# Designing a minibinder against dTDP-4-dehydrorhamnose 3,5-epimerase

The target is dTDP-4-dehydrorhamnose 3,5-epimerase.

Target sequence: MSIRLTPDEQQALTFQAYPGAPPIEGVFYRPLRKHLDVNGWFMEHLRLTGGRVDGLDVEFDVRQVSFSRAAPGRVNAFHVHPKIVQDELWCVVEGCLMVWLVDCREGSPTAGTKRRFILNADQPALLYIPSGVAHGYKAGPEGALLVYAMNSQFNLADPNEGRLGWDHFGAELWEADRG

Starting binder sequence: KKEFTYDKSLESQVPDTPEFRIRRDALESAIRDYQDVPDDDEEGVLFSLWEPEDLLNDFKAAAYVWRRANQ

Folding the sequences together gives this model.
């Protein structure tokens, strides 16, 4: 049985849609699992064998692991690593990040694609970001603690930290969902 | 001595709230630290940790979001 609405309201309706996210070549999201008990929780982050992360479909040799604390509402965007290959593997372990990725790789079959990910510590996951994919985030209302591994090392004398403006791909990416 | 400048009219385009005061203070502190690193300091790790361009982007994004919410 459907509900009849008044004609003006029926004609003015729009319905919420949840379209699928377009893929970016080489980007992947892998859920992790926290094992909970009365004493707290345990979660395996990464397992390394011969300098390589086990169980990934790509070869990823960890050369540096860093922690970054994002204050509530902090926008940090956009970064890209153009000087040498730098892939990154992200995991939010506290709080939440809304992540935007934009494929800036010349010749990529998904060049120009923008994709959003939610990295929330309540559903922990790995997010793999290939070199040449621009990345930025907005932290949730409690901030976030991000742990990220990369297959290069930060070089203070010649940083591999390219920057684009926060609104380079459209300021609307950072708007709250109005419902 | 390194220099970093930005359009100061941005500061007049936002309300005087604790959230914007905190952001403004952080940005100005990062700019001072960036400019105070000596040219011969190759361990300028403090410079990379205090990225004024990143804090400027954060300020701009916060201002945009505020404006959209108060239309």
């Amino acid at each position: 049985m459907s509900i009849r609405l008044t004609p003006d309201e029926q004609q003015a309706l729009t319905f919420q849609a949840y379209p699928g996210a377009p893929p970016i070549e080489g980007v992947f999201y892998r859920p992790l699992r926290k094992h909970l008990d009365v004493n707290g929780w345990f979660m395996e982050h990464l397992r390394l064998t011969g300098g390589r992360v086990d169980g990934l479909d790509v070869e990823f040799d960890v050369r540096q692991v860093s922690f970054s604390r994002a204050a509530p509402g902090r926008v940090n965007a956009f970064h890209v690593h153009p000087k040498i290959v730098q892939d990154e593997l992200w995991c939010v372990v506290e709080g939440c990040l809304m992540v935007w990725l934009v494929d800036c790789r010349e010749g990529s079959p998904t060049a120009g694609t923008k994709r959003r990910f939610i990295l929330n510590a309540d559903q922990p996951a790995l997010l793999y970001i290939p070199s040449g994919v621009a990345h930025g985030y907005k932290a949730g209302p409690e901030g976030a603690l991000l742990v990220y591994a990369m297959n290069s090392q930060f070089n203070l004398a010649d940083p591999n930290e390219g920057r684009l403006g926060w609104d380079h791909f459209g300021a609307e990416l950072w708007e709250a969902d109005r419902g | 001595k390194k220099e970093f400048t930005y359009d100061k009219s941005l500061e007049s385009q936002v309300p005087d709230t604790p959230e914007f005061r905190i952001r403004r203070d952080a940005l100005e502190s990062a700019i001072r630290d960036y400019q105070d690193v000596p040219d011969d300091d190759e361990e300028g790790v403090l410079f990379s940790l205090w990225e004024p361009e990143d804090l400027l982007n954060d300020f701009k994004a916060a201002a945009y979001v505020w404006r959209r919410a108060n239309q």

Every structure and outcome here is a computed prediction, plausible but never verified by measurement.

## The far half of binder helix 3

Round 1 makes the mutation A61→G in helix 3. The starting design, our reference, has no reliably modelled position on the target, so A61 has no known partners. Does this weaken or strengthen the binder's grip?

Result: It weakens it, by prediction. The placement stays uncertain, so contacts cannot explain why, though glycine's tendency to loosen helices may contribute.

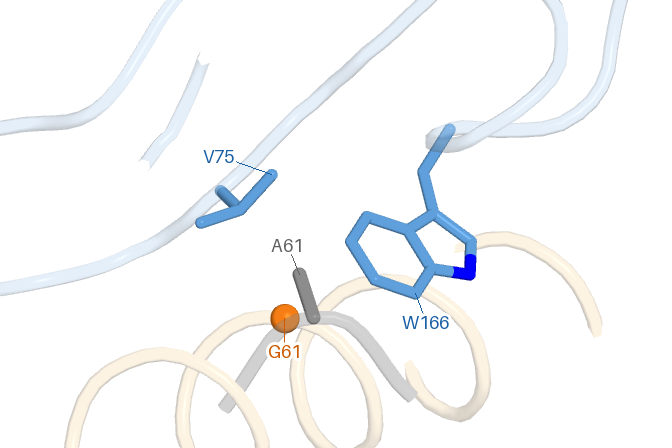
A61→G near target V75 and W166, with the old side chain in gray, the new in orange and target residues in blue. In every panel, a dashed line is a polar contact in that particular model; the text counts only contacts that most of the models share.

Round 2 tries R68→K, exchanging one positive side chain for another near the end of helix 3, again with no known partners. Does this variant bind less well than the reference?

Result: No, it is predicted to bind about as well. K68 rests against target E175, apparently to no advantage, and R68 stays.

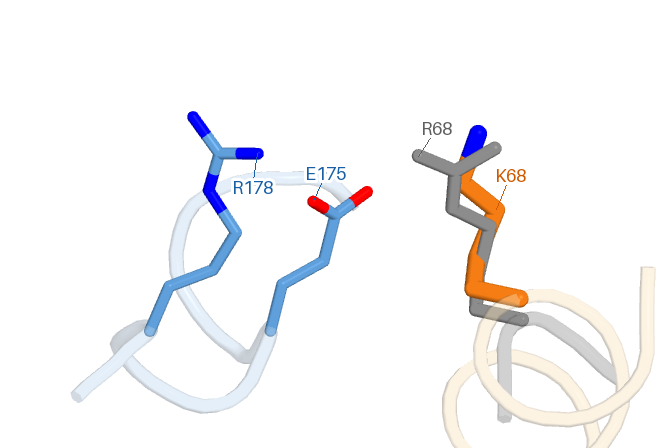
R68→K with target E175 and R178.

Round 3 removes a charge from helix 3 with K60→Q, where the lysine's contacts are likewise unknown. How would you rate it?

Result: Most likely neutral for predicted binding. Q60 lies against target W166 and hydrogen bonds to it, but a plausible contact need not improve a design. K60 stays.

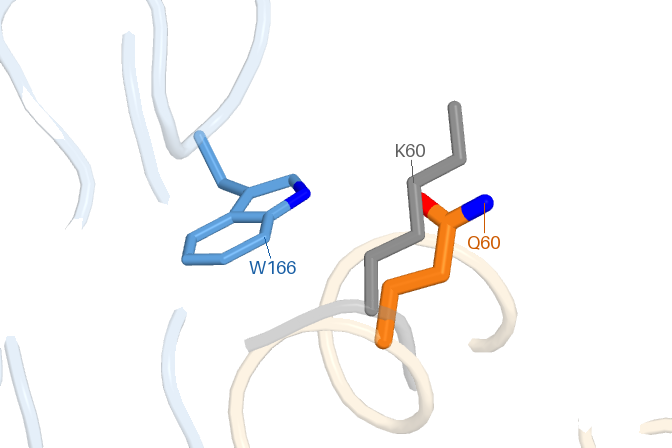
K60→Q with target W166.

Round 4 combines R23→N in helix 2 with D58→L and R68→K in helix 3, none with established contacts. Is the grip looser or tighter?

Result: Looser, in the prediction. No dependable placement emerges. The lysine was neutral alone, which casts suspicion on the other mutations without singling out either.

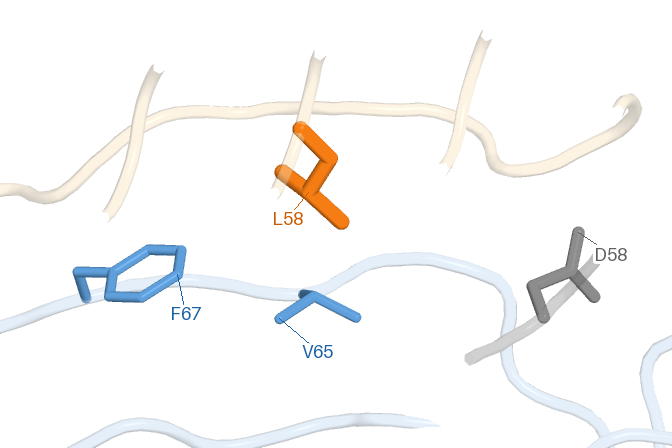
D58→L with the target's V65 and F67, the old binder superimposed on the new pose.

Round 5 lengthens a helix 3 amide by one carbon with N57→Q. The asparagine has no trustworthy contacts to compare. Does the variant bind less well?

Result: No, it is predicted to bind better, and becomes the reference. The binder now has a credible placement, with Q57 lying against target W166 and hydrogen bonding to its backbone. The extra reach probably lets the amide meet that backbone while the carbon stem covers the tryptophan.

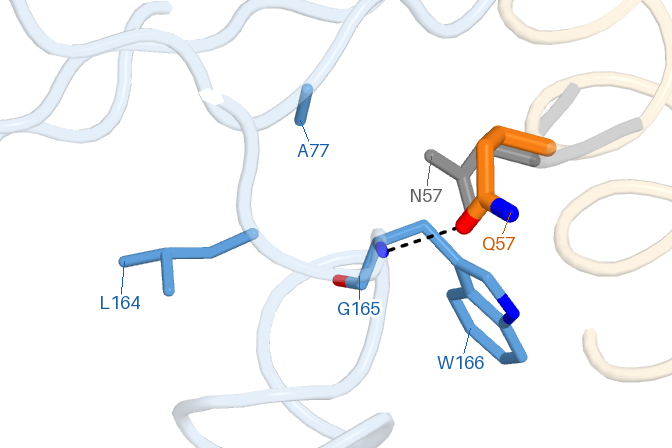
N57→Q with target A77, L164, G165 and W166.

## Opposite target W174 and W166

Round 6 tries V65→L in helix 3, where the valine touches target W174. What is your verdict on a larger nonpolar residue here?

Result: Most likely beneficial for predicted binding, and the reference now carries both Q57 and L65. The leucine keeps W174 and also reaches target K138 and E175. It probably fills more space between the tryptophan and the carbon stems of these charged residues, and it suits a helix better than valine does.

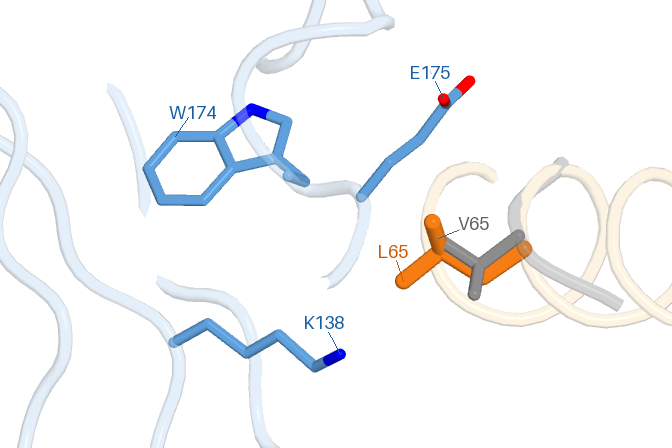
V65→L with target K138, W174 and E175.

Round 7 makes Q57→M, replacing the amide that sits against target W166 and bonds to its backbone. Does a sulfur-containing chain of similar size weaken or strengthen the grip?

Result: It weakens the modelled grip, so Q57 stays. M57 only grazes target A77, L164, G165 and W166. Methionine cannot reproduce the amide's hydrogen bond, and a new salt bridge between binder E53 and target R163 apparently fails to compensate.

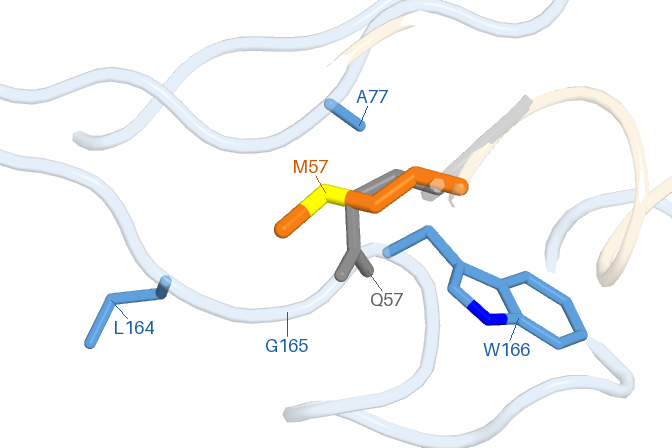
Q57→M with target A77, L164, G165 and W166.

## Along helix 3 and across to helix 2

Round 8 puts L46→P near the start of helix 3, where the leucine leans on target L156 and P159. Does the proline variant bind less well?

Result: No, predicted binding is about the same, and L46 stays. P46 settles against target F154 instead. One nonpolar contact may be standing in for another, and proline is generally easier to accommodate early in a helix.

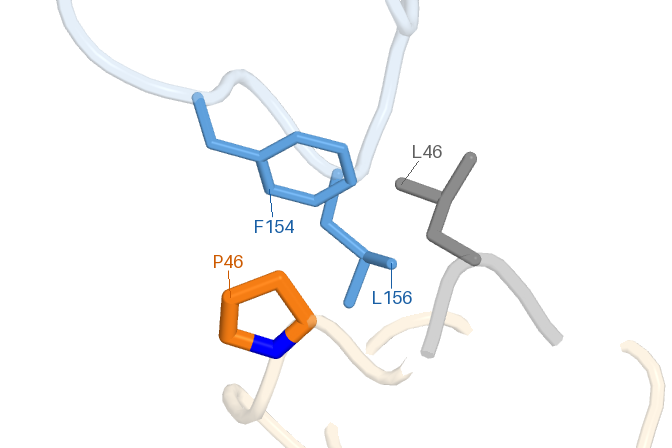
L46→P with target F154 and L156, the old binder overlaid on the new pose.

Round 9 brings together R23→K, L55→Q and Q57→L. In the reference, R23 hydrogen bonds to the backbone of target G73, L55 brushes target R74, and Q57 bonds to the W166 backbone. How do you rate the set?

Result: Most likely very harmful to predicted binding. The binder no longer finds a reliable placement. Leucine, like methionine, lacks the amide at position 57, and lysine may not replace arginine's bond, but their effects cannot be separated from that of Q55.

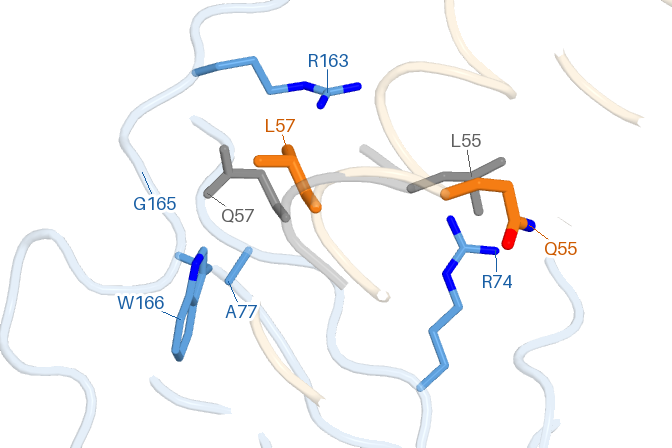
Q57→L and L55→Q with target R74, A77, R163, G165 and W166.

Round 10 returns to R68→K, now that the arginine rests on target E175 and forms a salt bridge with it. Does the grip weaken or strengthen this time?

Result: Neither, as the predicted grip is essentially unchanged. K68 makes only glancing contact with E175, so the salt bridge seems to be worth little, perhaps because water competes for it at this end of the helix. R68 stays.

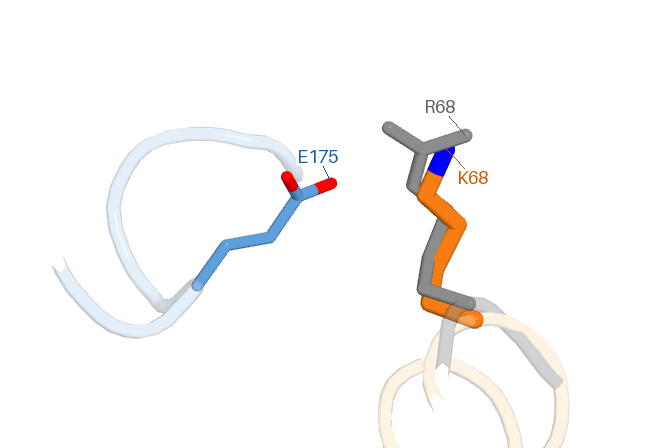
R68→K with target E175.

Round 11 combines E19→T, Q57→D and Y64→H. E19, in helix 2, has no lasting target contact, while Q57 holds the target's W166 backbone. Y64 lies across target W166, A171 and E175 and hydrogen bonds to E175. Does this variant bind less well?

Result: Yes, less well by prediction. T19 stays clear of the target, and D57 keeps both the packing and the backbone bond at W166. H64 retains its hydrogen bond but no longer packs against E175, and binder L46 loses target L156. Reduced packing or the new charge at 57 could be responsible, but neither is tested alone.

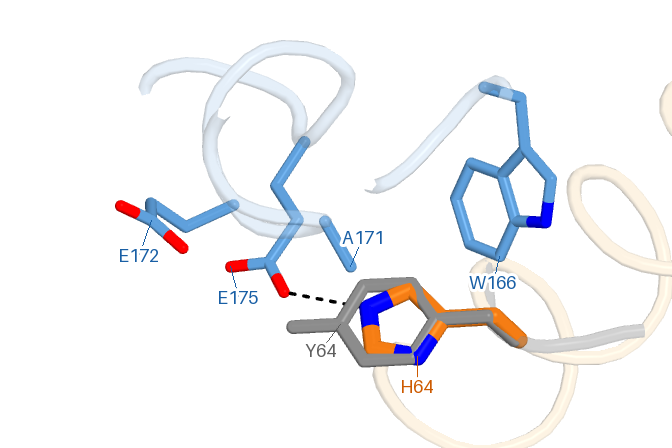
Y64→H with target W166, A171, E172 and E175.

Round 12 combines I22→R in helix 2 with P52→A and R68→K in helix 3. Neither I22 nor P52 touches the target steadily, and R68 pairs with target E175. How would you rate these together?

Result: Most likely highly beneficial for predicted binding, and all three enter the reference. R22 just grazes target A71 and P72, A52 makes no steady contact, and K68 rests on E175 without the salt bridge. Elsewhere, binder E51 now pairs with target R74, and binder E53 with target R163.

Replacing a proline within helix 3 may regularize it and aim these neighboring glutamates at the arginines. That is only an inference, since R22 and A52 are never tested separately, although K68 alone was neutral.

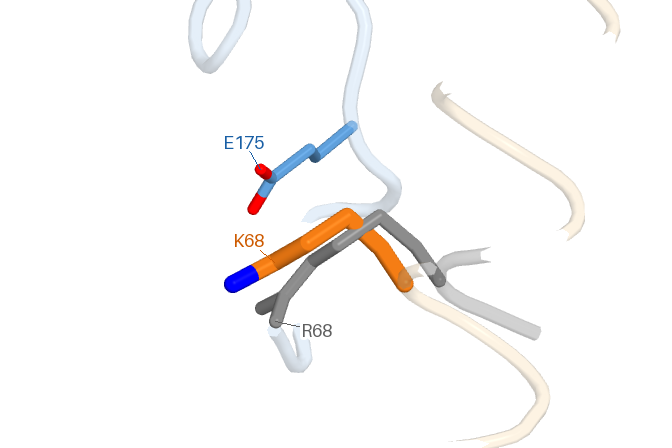
R68→K with target E175.

## Around target R74 and R163

Round 13 tries R23→Q, E51→W and L55→F. R23 bonds to the target's G73 backbone, E51 forms a salt bridge with target R74, and L55 lightly touches that arginine. Do an amide and two aromatic residues weaken or strengthen the grip?

Result: They weaken it greatly, in the model. None of the new side chains engages the target steadily. Binder L46 loses target F154 and L156, and binder W50 loses F154 too. Binder E43, F47 and D54 gain contacts with target A157, L156 and R74 respectively, which suggests that the helix has shifted. Lost polar anchors are a plausible cause, though no single mutation can be blamed.

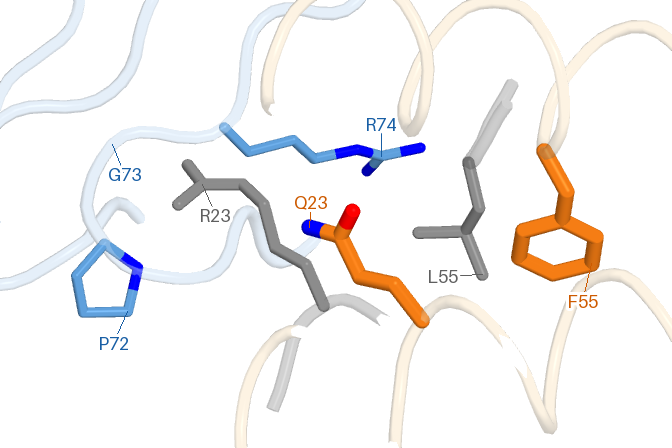
R23→Q and L55→F with target P72, G73 and R74.

Round 14 keeps a charge but lengthens its stem with D58→E. The aspartate, midway along helix 3, sits against target R74 and hydrogen bonds to the backbone of target V75. Does the variant bind less well?

Result: Yes, it is expected to bind less well. E58 gains a salt bridge with R74 but gives up the V75 bond. Binder E51 loses R74, binder R23 loses its bond to target G73, and the backbone of binder W50 loses its bond to target R163. Aspartate's short reach probably fits a network that the longer glutamate disturbs.

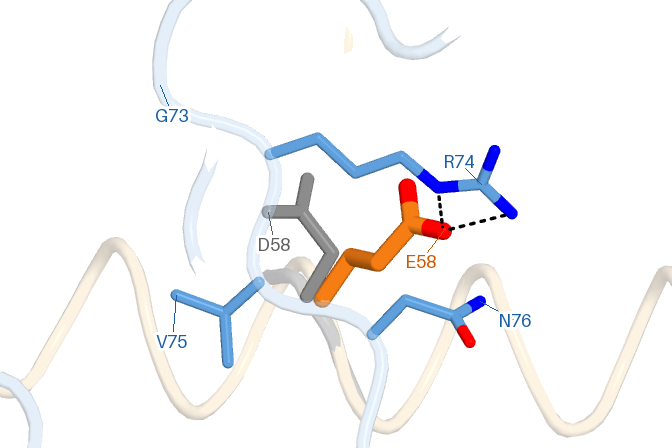
D58→E with target G73, R74, V75 and N76.

Round 15 makes D54→Y, one helical turn earlier, where the aspartate forms a salt bridge with target R163. How do you rate an aromatic ring here?

Result: Most likely very harmful to predicted binding. Y54 packs against target H79 and R163 and hydrogen bonds to H79, but the charge pair is gone. Binder W50 loses both its packing and its backbone bond with R163, and binder L46 loses target P159. The ring probably crowds its neighbors out of place while leaving the arginine less well balanced in charge.

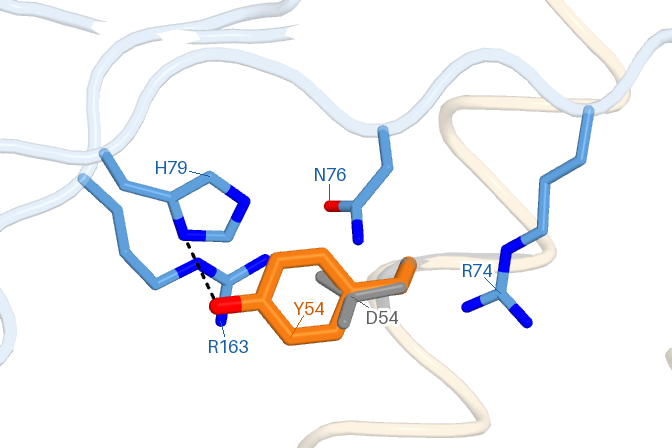
D54→Y with target R74, N76, H79 and R163.

## The packing face of helix 3

Round 16 combines F47→W, Q57→D and A61→I. F47 touches target F154, Q57 packs and bonds at target W166, and A61 nestles against target V75 and W166. Is the grip weaker or stronger?

Result: Much weaker, by prediction. W47 keeps F154 and I61 additionally reaches target W174, but D57 retains only its packing. The bonds from binder R23 to target G73 and from binder W50 to target R163 disappear, as does binder L65's contact with target K138. Extra bulk may prop the helix away from the surface, though the aspartate could also contribute.

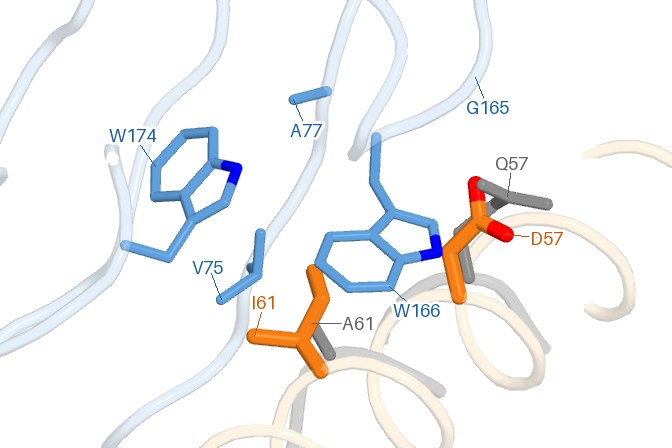
A61→I and Q57→D with target V75, A77, G165, W166 and W174.

Round 17 removes a side chain with L46→G. The leucine now lies against target F154, L156 and P159. Does this variant bind less well?

Result: Yes, less well in the prediction. G46 makes no steady contact, binder W50 slips off F154 and P159, and binder E51 loses target R74. Binder W50 and D54 pick up target H79 instead. Since proline was tolerated in an earlier reference, this position probably needs some nonpolar bulk rather than leucine specifically.

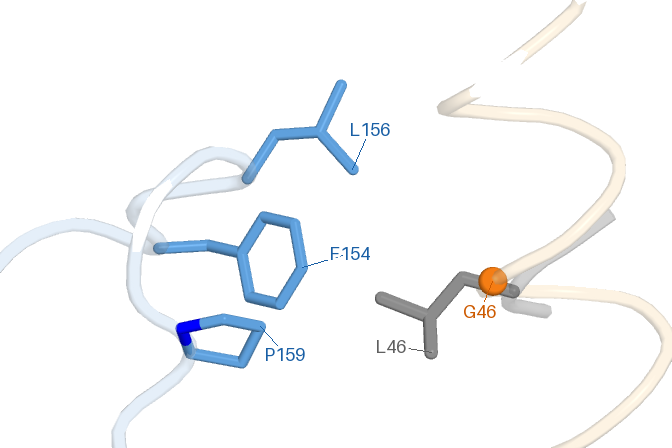
L46→G with target F154, L156 and P159.

## What the target wants

The best design is the one from round 12, carrying I22→R, P52→A, N57→Q, V65→L and R68→K. Its interface is modelled with confidence, and it is predicted to bind far better than the start.

Final binder sequence: KKEFTYDKSLESQVPDTPEFRRRRDALESAIRDYQDVPDDDEEGVLFSLWEAEDLLQDFKAAAYLWRKANQ

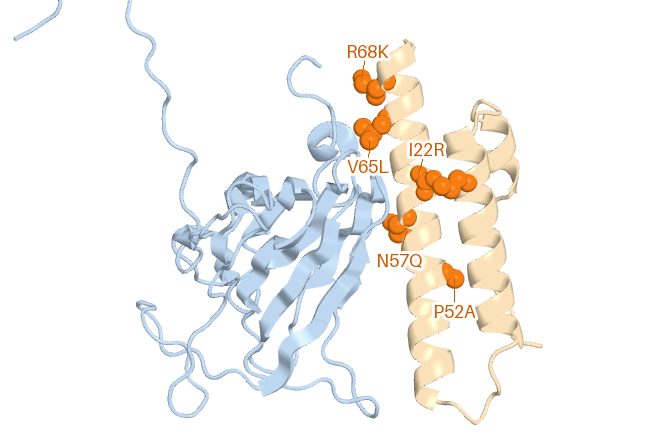
The final complex, with the target in pale blue, the binder in pale orange and side chains that differ from the start as orange spheres.

The predictions favor a long helix with nonpolar contacts toward each end and precisely sized polar residues between them. At the near end, binder L46, F47 and W50 cover the target patch formed by F154, L156 and P159. At the far end, small A61, aromatic Y64 and L65 share the surface around target W166 and W174, with leucine preferred over valine at 65.

In the middle, they favor acidic residues facing the target's arginines: binder E51 for R74, and E53 and D54 for R163. The target's backbone offers further anchors, best met here by glutamine at binder position 57 for W166, aspartate at 58 for V75 and arginine at 23 for G73, though position 23 is only changed in combinations. Position 68 accepts either arginine or lysine. R22 and A52 are worth keeping together, even though they make little or no contact themselves.

The predictions argue against glycine at binder positions 46 or 61, a nonpolar residue at 57, a longer acid at 58 and a bulky ring at 54. On this surface, a new contact seldom appears to repay the disturbance of those around it.